Q: The target is elongation factor Tu from Pseudomonadota: MEHVLAVFRLAENIPLPKVNGIGSGYFPHHKFDNIPYLVSGKHHYDDDCLHYPGESIMTTITFVSWEFIGHMIKSGDRFEVREMSKIIGYGTVINVLNEGR

The starting antibody Fv is: VH: QVQLQQSGPRLVRPSQTLSLTCAISGDSVSSTNVFWSWIRQSPSRGLEWLGRTLYIGRWDNDYAVSVKSRITVNPDTSRNQFTLQLNSVTPEDTALYYCARETSPKGEEVLFYFDYWGQGTLVTVSS VL: QSALTQPASVSGSPGQSITISCTGTSSDVWDGDFVNWYQQHPDKAPKVLLYEVSKRPSGVSSRFSGSKSGNTASLTISGLQAEDQADYHCSSYYNDRYWVFGGGTKLTVL

Here is the predicted structure of the unmutated complex.
């Protein structure tokens, strides 16, 4: 059950870009302006491929603490994708997904 | 206080399935913001993370590449425990097996480490 | 595949300071800002000493400190004591999904 559909751009002009690529199952932190803490979420990409710095990727995200943060996230919200304090990319929420249980 | 209590057989024959259980007290296997891992230790390879189960609105898993084809880690919410199943074992799977709780981010601090560990189970794979 | 390299052993005398290194071999495996250290006494489970390179959980002595430079993280134990004789493991987190450990370092207190 995915929570958010976003466009995610993997950064290339940073000290340690992800040059070996990332695939589905990538599980970084996310920083939203209106949420005072980092939130972990698992990424799923719509293909079986690795993705490299400079790509923009259609990404679905399942967040660890969705029950506490889901009401604070809206279409158009921007976020940083981080590994610890290091920003490795940026995203924009396209849709908050409505999943049946 | 969180405690992890392991159980399972100590001798497994080659080609069989190794199964271990980790019972949790003082926390819930379905708690958000923590993950439940299996780690093993051998003299030749040291500490080796095998995989985890985690709840993120659904149950999910992450497995080490080296064992991904043979491993399953399952939660059991009714007994508040999680299990390791490693298929098709060989003598190279002989190790001291630990279960552990992995912390996740809290507030603005990112806290990724294993804070509670089981007592360890030495599993020997031999004929 | 060992992505983190530690010396097999180090030794020191009581009162001395010693340093244990942990060197990463790849930028995608090694996150220089995310290194943990564990202490393991014989027949015991590992216990976290440091996380995020240099942070100490509650109850860990200030004699344990951490730093990093480039691809190498270091654990320093000052005022070495007999009970510090143990195995020490570094760890890091690959693609925020997979844990890796160094091979471990046996510290002998002479």
């Amino acid at each position: 059950m995915e929570h958010v559909l976003a466009v995610f751009r993997l950064a290339e002009n940073i000290p340690l870009p992800k040059v070996n690529g990332i695939g589905s199952g990538y599980f970084p932190h996310h920083k939203f302006d209106n949420i005072p803490y980092l939130v972990s979420g698992k990424h799923h990409y719509d293909d079986d491929c690795l993705h490299y710095p400079g790509e923009s990727i259609m990404t679905t995200i399942t967040f660890v603490s969705w029950e506490f943060i889901g009401h604070m996230i809206k279409s158009g919200d921007r976020f940083e994708v981080r590994e610890m304090s290091k920003i490795i990319g940026y995203g924009t929420v396209i849709n908050v997904l409505n999943e049946g249980r | 206080q969180v405690q992890l209590q392991q159980s399972g057989p100590r001798l497994v024959r080659p080609s069989q399935t190794l199964s271990l259980t980790c019972a949790i007290s003082g926390d819930s296997v379905s708690s958000t913001n923590v993950f439940w891992s299996w780690i093993r230790q051998s003299p030749s390879r040291g500490l080796e993370w095998l995989g985890r189960t985690l709840y993120i609105g659904r149950w999910d898993n992450d497995y080490a590449v080296s064992v991904k084809s043979r491993i399953t880690v399952n939660p059991d919410t009714s007994r508040n425990q999680f299990t390791l199943q490693l298929n098709s074992v060989t003598p190279e799977d002989t190790a001291l097996y630990y279960c552990a709780r992995e912390t996740s981010p809290k507030g603005e601090e990112v806290l990724f480490y294993f804070d509670y560990w089981g007592q360890g189970t030495l599993v020997t794979v031999s004929s | 595949q060992s992505a983190l390299t530690q010396p097999a052993s180090v030794s020191g005398s009581p009162g001395q300071s010693i340093t244990i290194s942990c060197t990463g071999t790849s930028s995608d495996v090694w996150d220089g800002d995310f290194v943990n250290w564990y202490q393991q006494h014989p027949d015991k489970a590992p216990k976290v000493l440091l996380y995020e390179v240099s942070k100490r959980p509650s109850g860990v002595s200030s004699r344990f400190s951490g730093s990093k430079s480039g691809n190498t993280a270091s654990l320093t134990i000052s005022g070495l004591q007999a009970e510090d004789q143990a195995d020490y493991h570094c760890s890091s987190y690959y693609n925020d999904r997979y844990w890796v450990f160094g091979g471990g370092t046996k510290l002998t207190v002479l």

A: All effects on binding and all structures here are computed, and would need experiments to confirm them.

Q: Numbering each chain sequentially, what does light D31K do?

A: It is predicted to weaken binding, so the start remains the running best. Light Asp31 has no steady contact with the target, and the lysine variant cannot be placed reliably, so contacts do not explain the cost of this charge reversal.

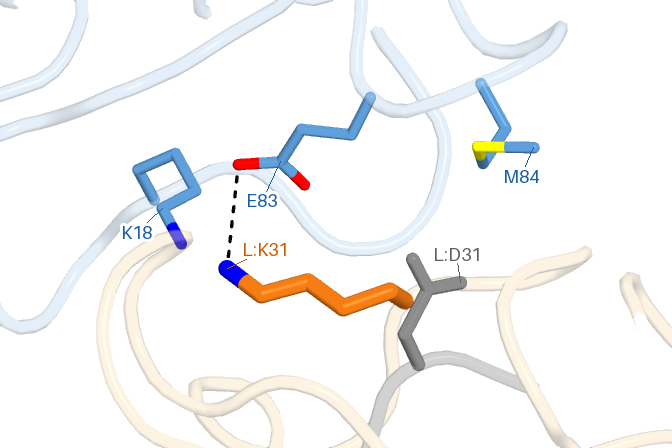
Light D31K with target Lys18, Glu83 and Met84, showing the old side chain in gray, the new one in orange and target residues in blue. Here and below, any dashes link polar atoms that lie close in one sampled model; the text counts only contacts that most of the models share.

Q: What about light D96G, in CDR-L3?

A: The modelled interaction gets much stronger, and this becomes the running best. Light Asp96 lies against target Pro28 and Glu83, putting negative charges close together. Glycine only grazes target Phe27. Relief of that repulsion is the likely benefit, although heavy Glu108 also gains contact with target Tyr37 and heavy Phe35 loses target Val64.

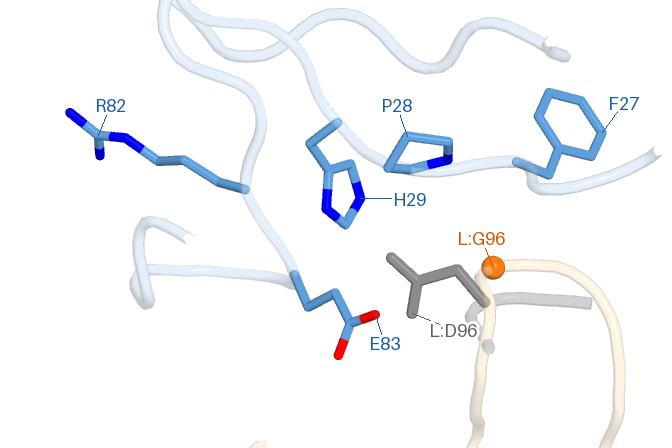
Light D96G with target Phe27, Pro28 and Glu83.

Q: How does heavy G107W fare in CDR-H3?

A: It scores about level with the running best and is not kept. Glycine skims target Tyr37, whereas tryptophan rests against target Phe68. The added aromatic contact brings no clear predicted gain.

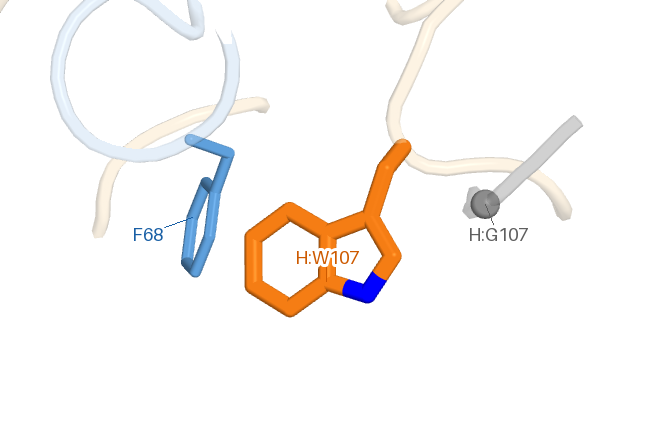
Heavy G107W with target Phe68, the old binder overlaid on the new pose.

Q: And light D28L, in CDR-L1?

A: This is expected to hurt badly, and it is dropped. Light Asp28 sits against target Asn20 and hydrogen-bonds to it. Leucine's side chain cannot make that bond and finds no lasting contact, which probably accounts for the loss.

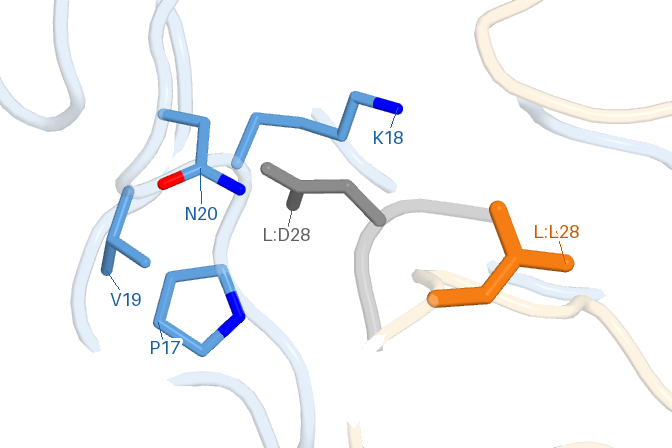
Light D28L with target Lys18, Val19 and Asn20.

Q: What happens with heavy V110A?

A: It scores above the running best and is carried forward. In CDR-H3, valine contacts target His29, Leu38 and Met84; alanine keeps His29 and Leu38. Nearby, heavy Glu109 takes over from heavy Glu108 against target Tyr37 and gains a hydrogen bond to target Ser65. The smaller side chain may let the loop settle more favorably.

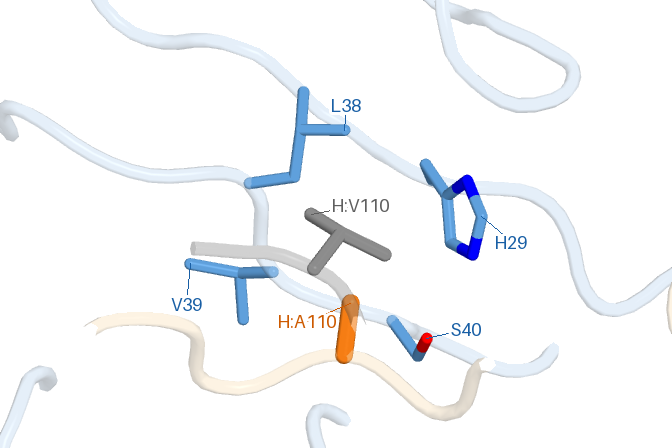
Heavy V110A with target His29 and Leu38, the old binder overlaid on the new pose.

Q: How does light N95V compare?

A: Predicted binding is far weaker, so asparagine stays. Light Asn95 in CDR-L3 hydrogen-bonds to target Lys18, lies against Tyr26 and pairs its backbone with that of Phe27. Valine makes only glancing contact with target Lys18, Tyr26 and Glu83, suggesting that the polar amide matters here.

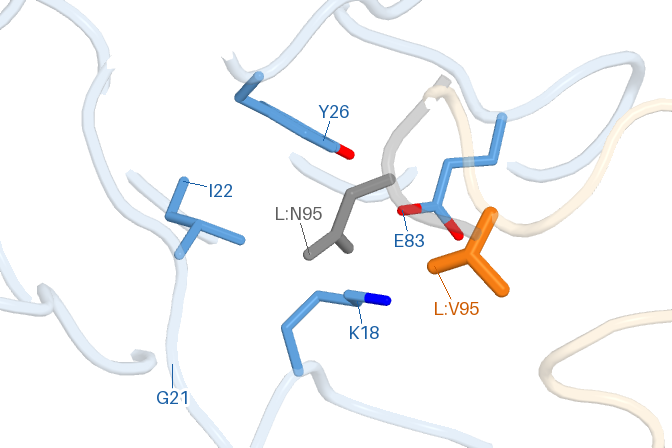
Light N95V with target Lys18, Tyr26 and Glu83.

Q: What does heavy L111H do?

A: The modelled interaction gets much weaker, and the substitution is discarded. Heavy Leu111 in CDR-H3 has no consistent target contact at this stage, while histidine reaches target Met84. Light Asp31 also ends up near the like-charged target Glu83, so accommodating the ring may shift the interface unfavorably.

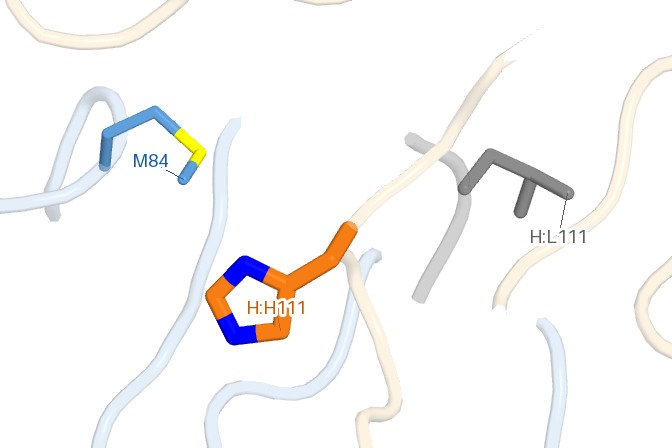
Heavy L111H with target Met84, the old binder overlaid on the new pose.

Q: And light D33E?

A: It scores far below the running best and is set aside. Light Asp33 in CDR-L1 has no stable target partner, and the longer glutamate reaches target Lys86. However, light Asn95 loses its contacts with target Lys18, Tyr26 and Phe27, which plausibly outweighs the gain.

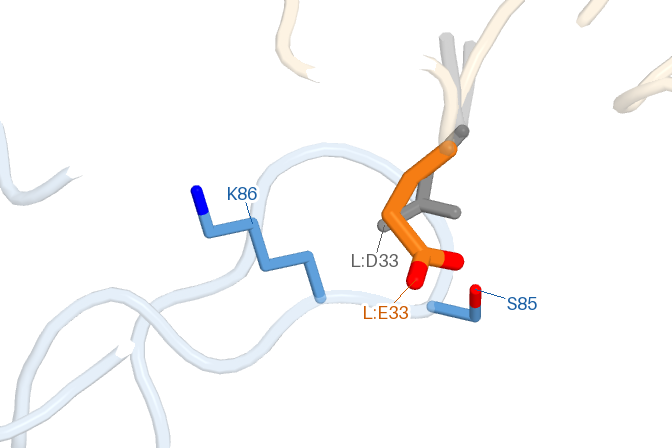
Light D33E with target Ser85 and Lys86.

Q: What about light F34M together with light G96D?

A: The pair is predicted to weaken binding greatly, and neither is kept. In the running best, light Phe34 rests on target Met84 and light Gly96 grazes target Phe27. The variant has no dependable bound arrangement. Restoring aspartate may revive the repulsion from target Glu83, but the methionine's share cannot be separated out.

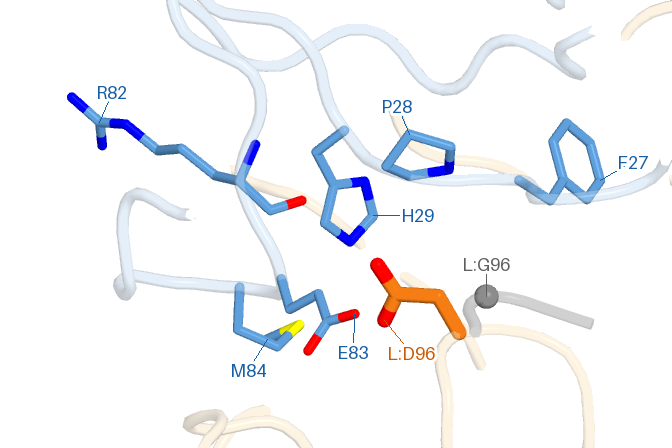
Light G96D with target Phe27, Pro28, Glu83 and Met84.

Q: How does light D28E turn out?

A: It is expected to hurt severely, so aspartate remains. Glutamate keeps the charge but loses the hydrogen bond and close fit with target Asn20. Heavy Glu109 also loses target Tyr37 and Ser65. Alongside the leucine result, this suggests that the position needs aspartate's short reach as well as its polarity.

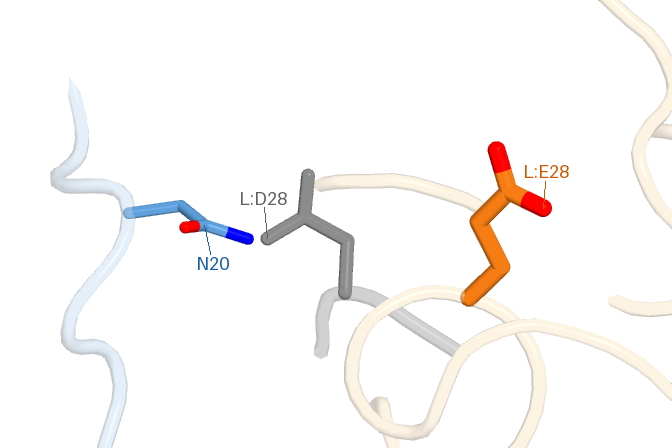
Light D28E with target Asn20.

Q: What about heavy F35N together with light F34G?

A: The modelled interaction gets stronger, and both join the running best. Heavy Phe35 in CDR-H1 contacts target Phe27 and Val64, and light Phe34 in CDR-L1 contacts target Met84. Their replacements only brush Phe27 and Met84, respectively.

Meanwhile, heavy Glu109 settles against target Val39 and Ser65, and heavy Ala110 gains a backbone hydrogen bond with target Leu38, though light Asn95 and Arg97 give up some contacts. Removing bulk may let CDR-H3 sit closer, but neither substitution can be credited alone.

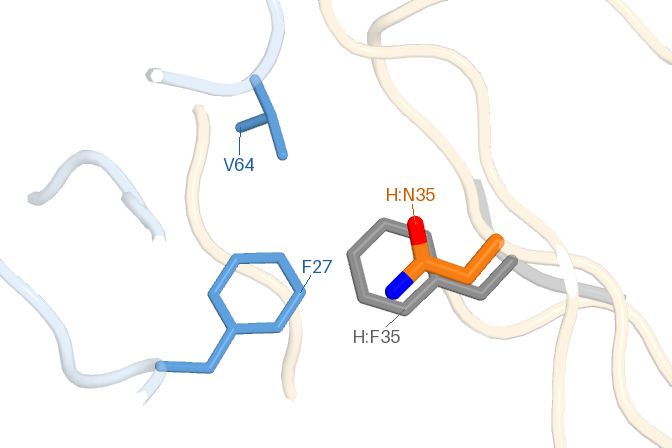
Heavy F35N with target Phe27 and Val64.

Q: And light S27N with light N95L?

A: This variant scores below the running best and is not adopted. Light Ser27 in CDR-L1 only skims target Leu16, and asparagine there adds just a faint touch on target Lys18. Light Leu95 trades the hydrogen bond to Lys18 for marginal contact with target Tyr26, the likelier source of the loss.

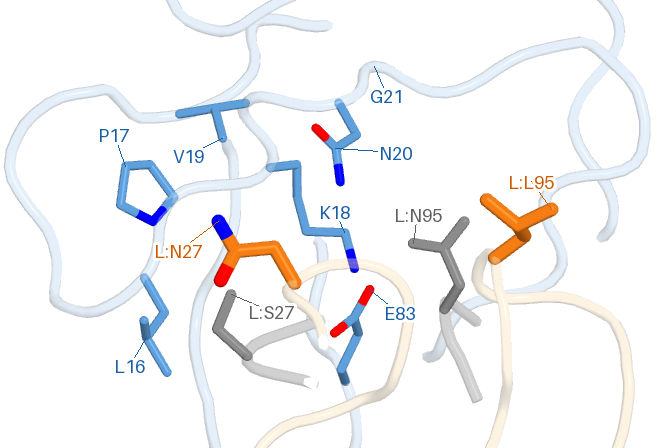
Light N95L and S27N with target Leu16, Lys18 and Asn20.

Q: What is the effect of heavy L111Y?

A: Predicted binding falls sharply, so leucine stays. In the current running best, heavy Leu111 lies against target Ser40, and its backbone hydrogen-bonds to His29 and Ser40. Tyrosine instead contacts target His29 and Met84 and bonds to the backbone of Ser85, while heavy-chain contacts with target Tyr37, Leu38 and Ser65 are lost. As with histidine, a ring reaching Met84 seems to disturb the surrounding fit.

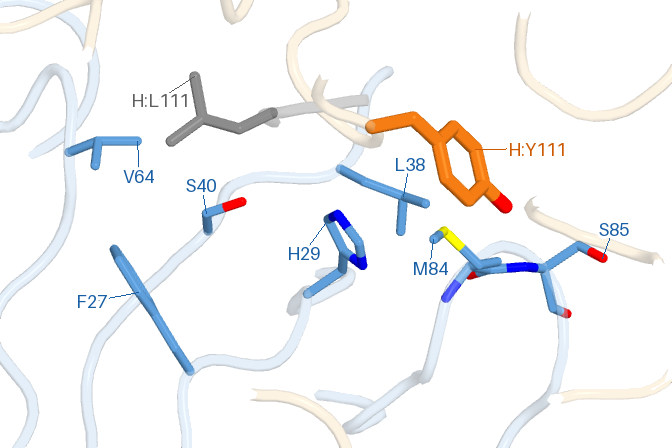
Heavy L111Y with target His29, Ser40, Met84 and Ser85.

Q: What does light N95L do on its own?

A: It is predicted to weaken binding and is left out. The hydrogen bond to target Lys18 again disappears, leaving leucine scarcely touching target Tyr26, and light Tyr93 loses its packing against target Phe27. This substitution could therefore explain the decline seen when it is paired with light S27N.

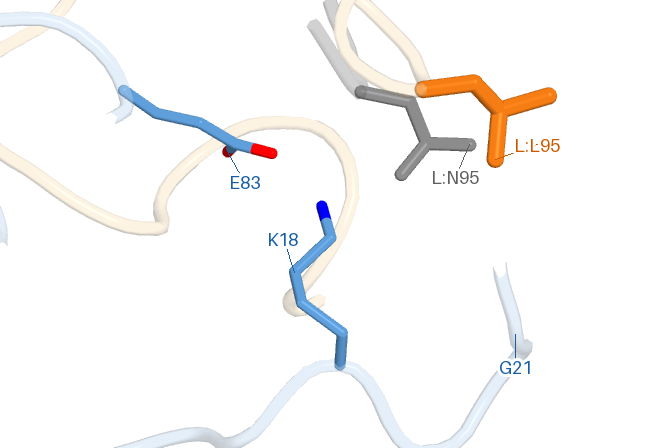
Light N95L with target Lys18, Gly21 and Glu83.

Q: How about heavy D60G with light D33I?

A: Together they score far below the running best, which stands. Heavy Asp60 in CDR-H2 forms a salt bridge with target Lys42, while light Asp33 just reaches target Lys86. The variant's placement is too uncertain to read contacts from. Glycine cannot make that salt bridge, a plausible cost, but isoleucine may contribute too.

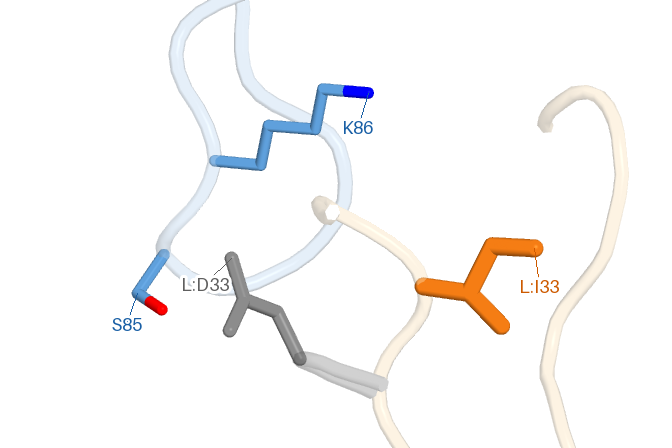
Light D33I with target Ser85 and Lys86, the variant overlaid on the earlier design's pose.

Q: And light D33W with light G96M?

A: Predicted binding is essentially unchanged, and the pair is not kept. Tryptophan makes fuller contact with target Lys86 than aspartate does. Methionine replaces glycine's backbone hydrogen bond to target Phe27 with packing against Tyr26, Pro28, His29 and Glu83. Light Tyr93 and heavy Asn61 also lose hydrogen bonds, so gains and losses may cancel. Light position 96 apparently accepts a larger, uncharged residue, at least in this pairing.

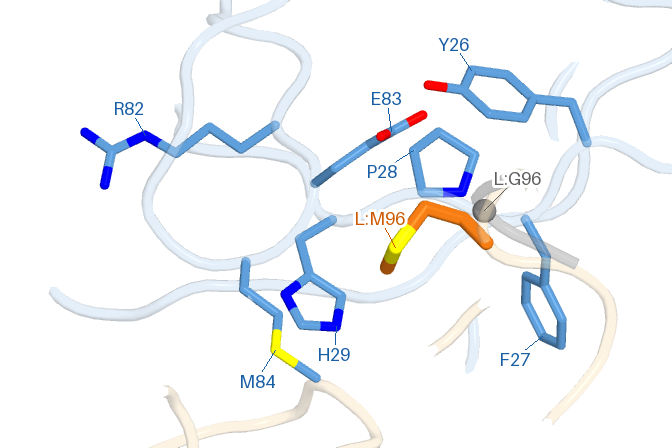
Light G96M with target Tyr26, Pro28, His29 and Glu83.

Q: What does heavy E109H change?

A: The modelled interaction holds about steady, and glutamate is retained. Both residues contact target Tyr37, hydrogen-bond to Ser65 and pair with the backbone of Ser40. Histidine exchanges target Leu38 and Val39 for Phe68 and Ile69. The shared contacts seem to matter more than the negative charge.

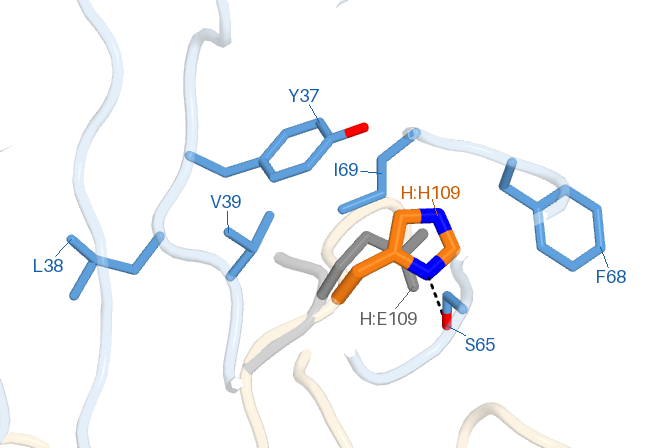
Heavy E109H with target Tyr37, Ser65, Phe68 and Ile69.

Q: And heavy I56A, in CDR-H2?

A: It is expected neither to help nor to hurt, so isoleucine stays. Heavy Ile56 fits against target Thr62 and Val64, whereas alanine only brushes Met1, His3, Thr62 and Phe63. Heavy Arg58 also loses its hold on target Thr62. The contacts do not explain why these losses cost so little.

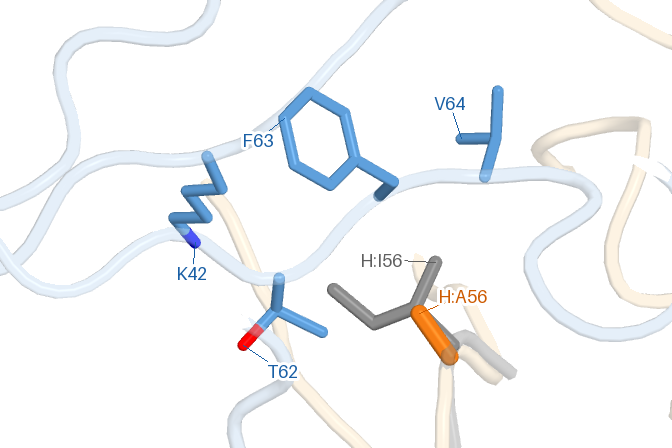
Heavy I56A with target Thr62, Phe63 and Val64.

Q: Which design comes out best overall?

A: The one carrying heavy F35N and V110A with light F34G and D96G, whose predicted binding is far stronger than the start's. Its interface is modelled with confidence, and its sequence is: VH: QVQLQQSGPRLVRPSQTLSLTCAISGDSVSSTNVNWSWIRQSPSRGLEWLGRTLYIGRWDNDYAVSVKSRITVNPDTSRNQFTLQLNSVTPEDTALYYCARETSPKGEEALFYFDYWGQGTLVTVSS VL: QSALTQPASVSGSPGQSITISCTGTSSDVWDGDGVNWYQQHPDKAPKVLLYEVSKRPSGVSSRFSGSKSGNTASLTISGLQAEDQADYHCSSYYNGRYWVFGGGTKLTVL

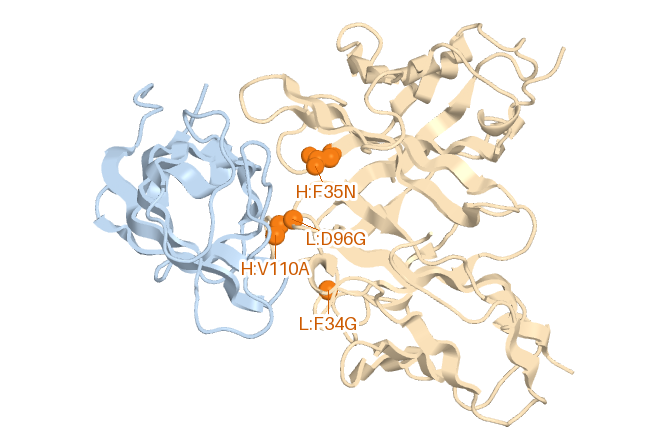
The whole final complex, with the target in pale blue, the binder in pale orange and side chains that differ from the start as orange spheres.

Q: What does this target want from a binder?

A: The predictions favor short polar side chains at light Asp28 and Asn95, hydrogen-bonding to target Asn20 and Lys18, and an uncharged residue at light position 96, near target Glu83. In CDR-H3 they favor a small heavy Ala110 beside Leu111, with the loop's backbone bonding to target His29, Leu38 and Ser40. Smaller residues at heavy 35 and light 34 are favored as a pair.

The best model also has salt bridges from heavy Asp60 and Asp62 to target Lys42 and from light Asp31 to target Lys86. Heavy Leu54 and light Tyr93 cover target Phe27, while heavy Phe112 and light Trp99 cover target Met84. Most of these positions are not varied individually, so their importance is inferred. Heavy positions 56, 107 and 109 tolerate the substitutions tried.

The predictions argue against leucine or glutamate at light 28, lysine at light 31, glutamate at light 33, hydrophobic residues at light 95, aspartate at light 96 and aromatic rings at heavy 111. Overall, they favor trimming bulk and avoiding like charges while preserving well-placed hydrogen bonds.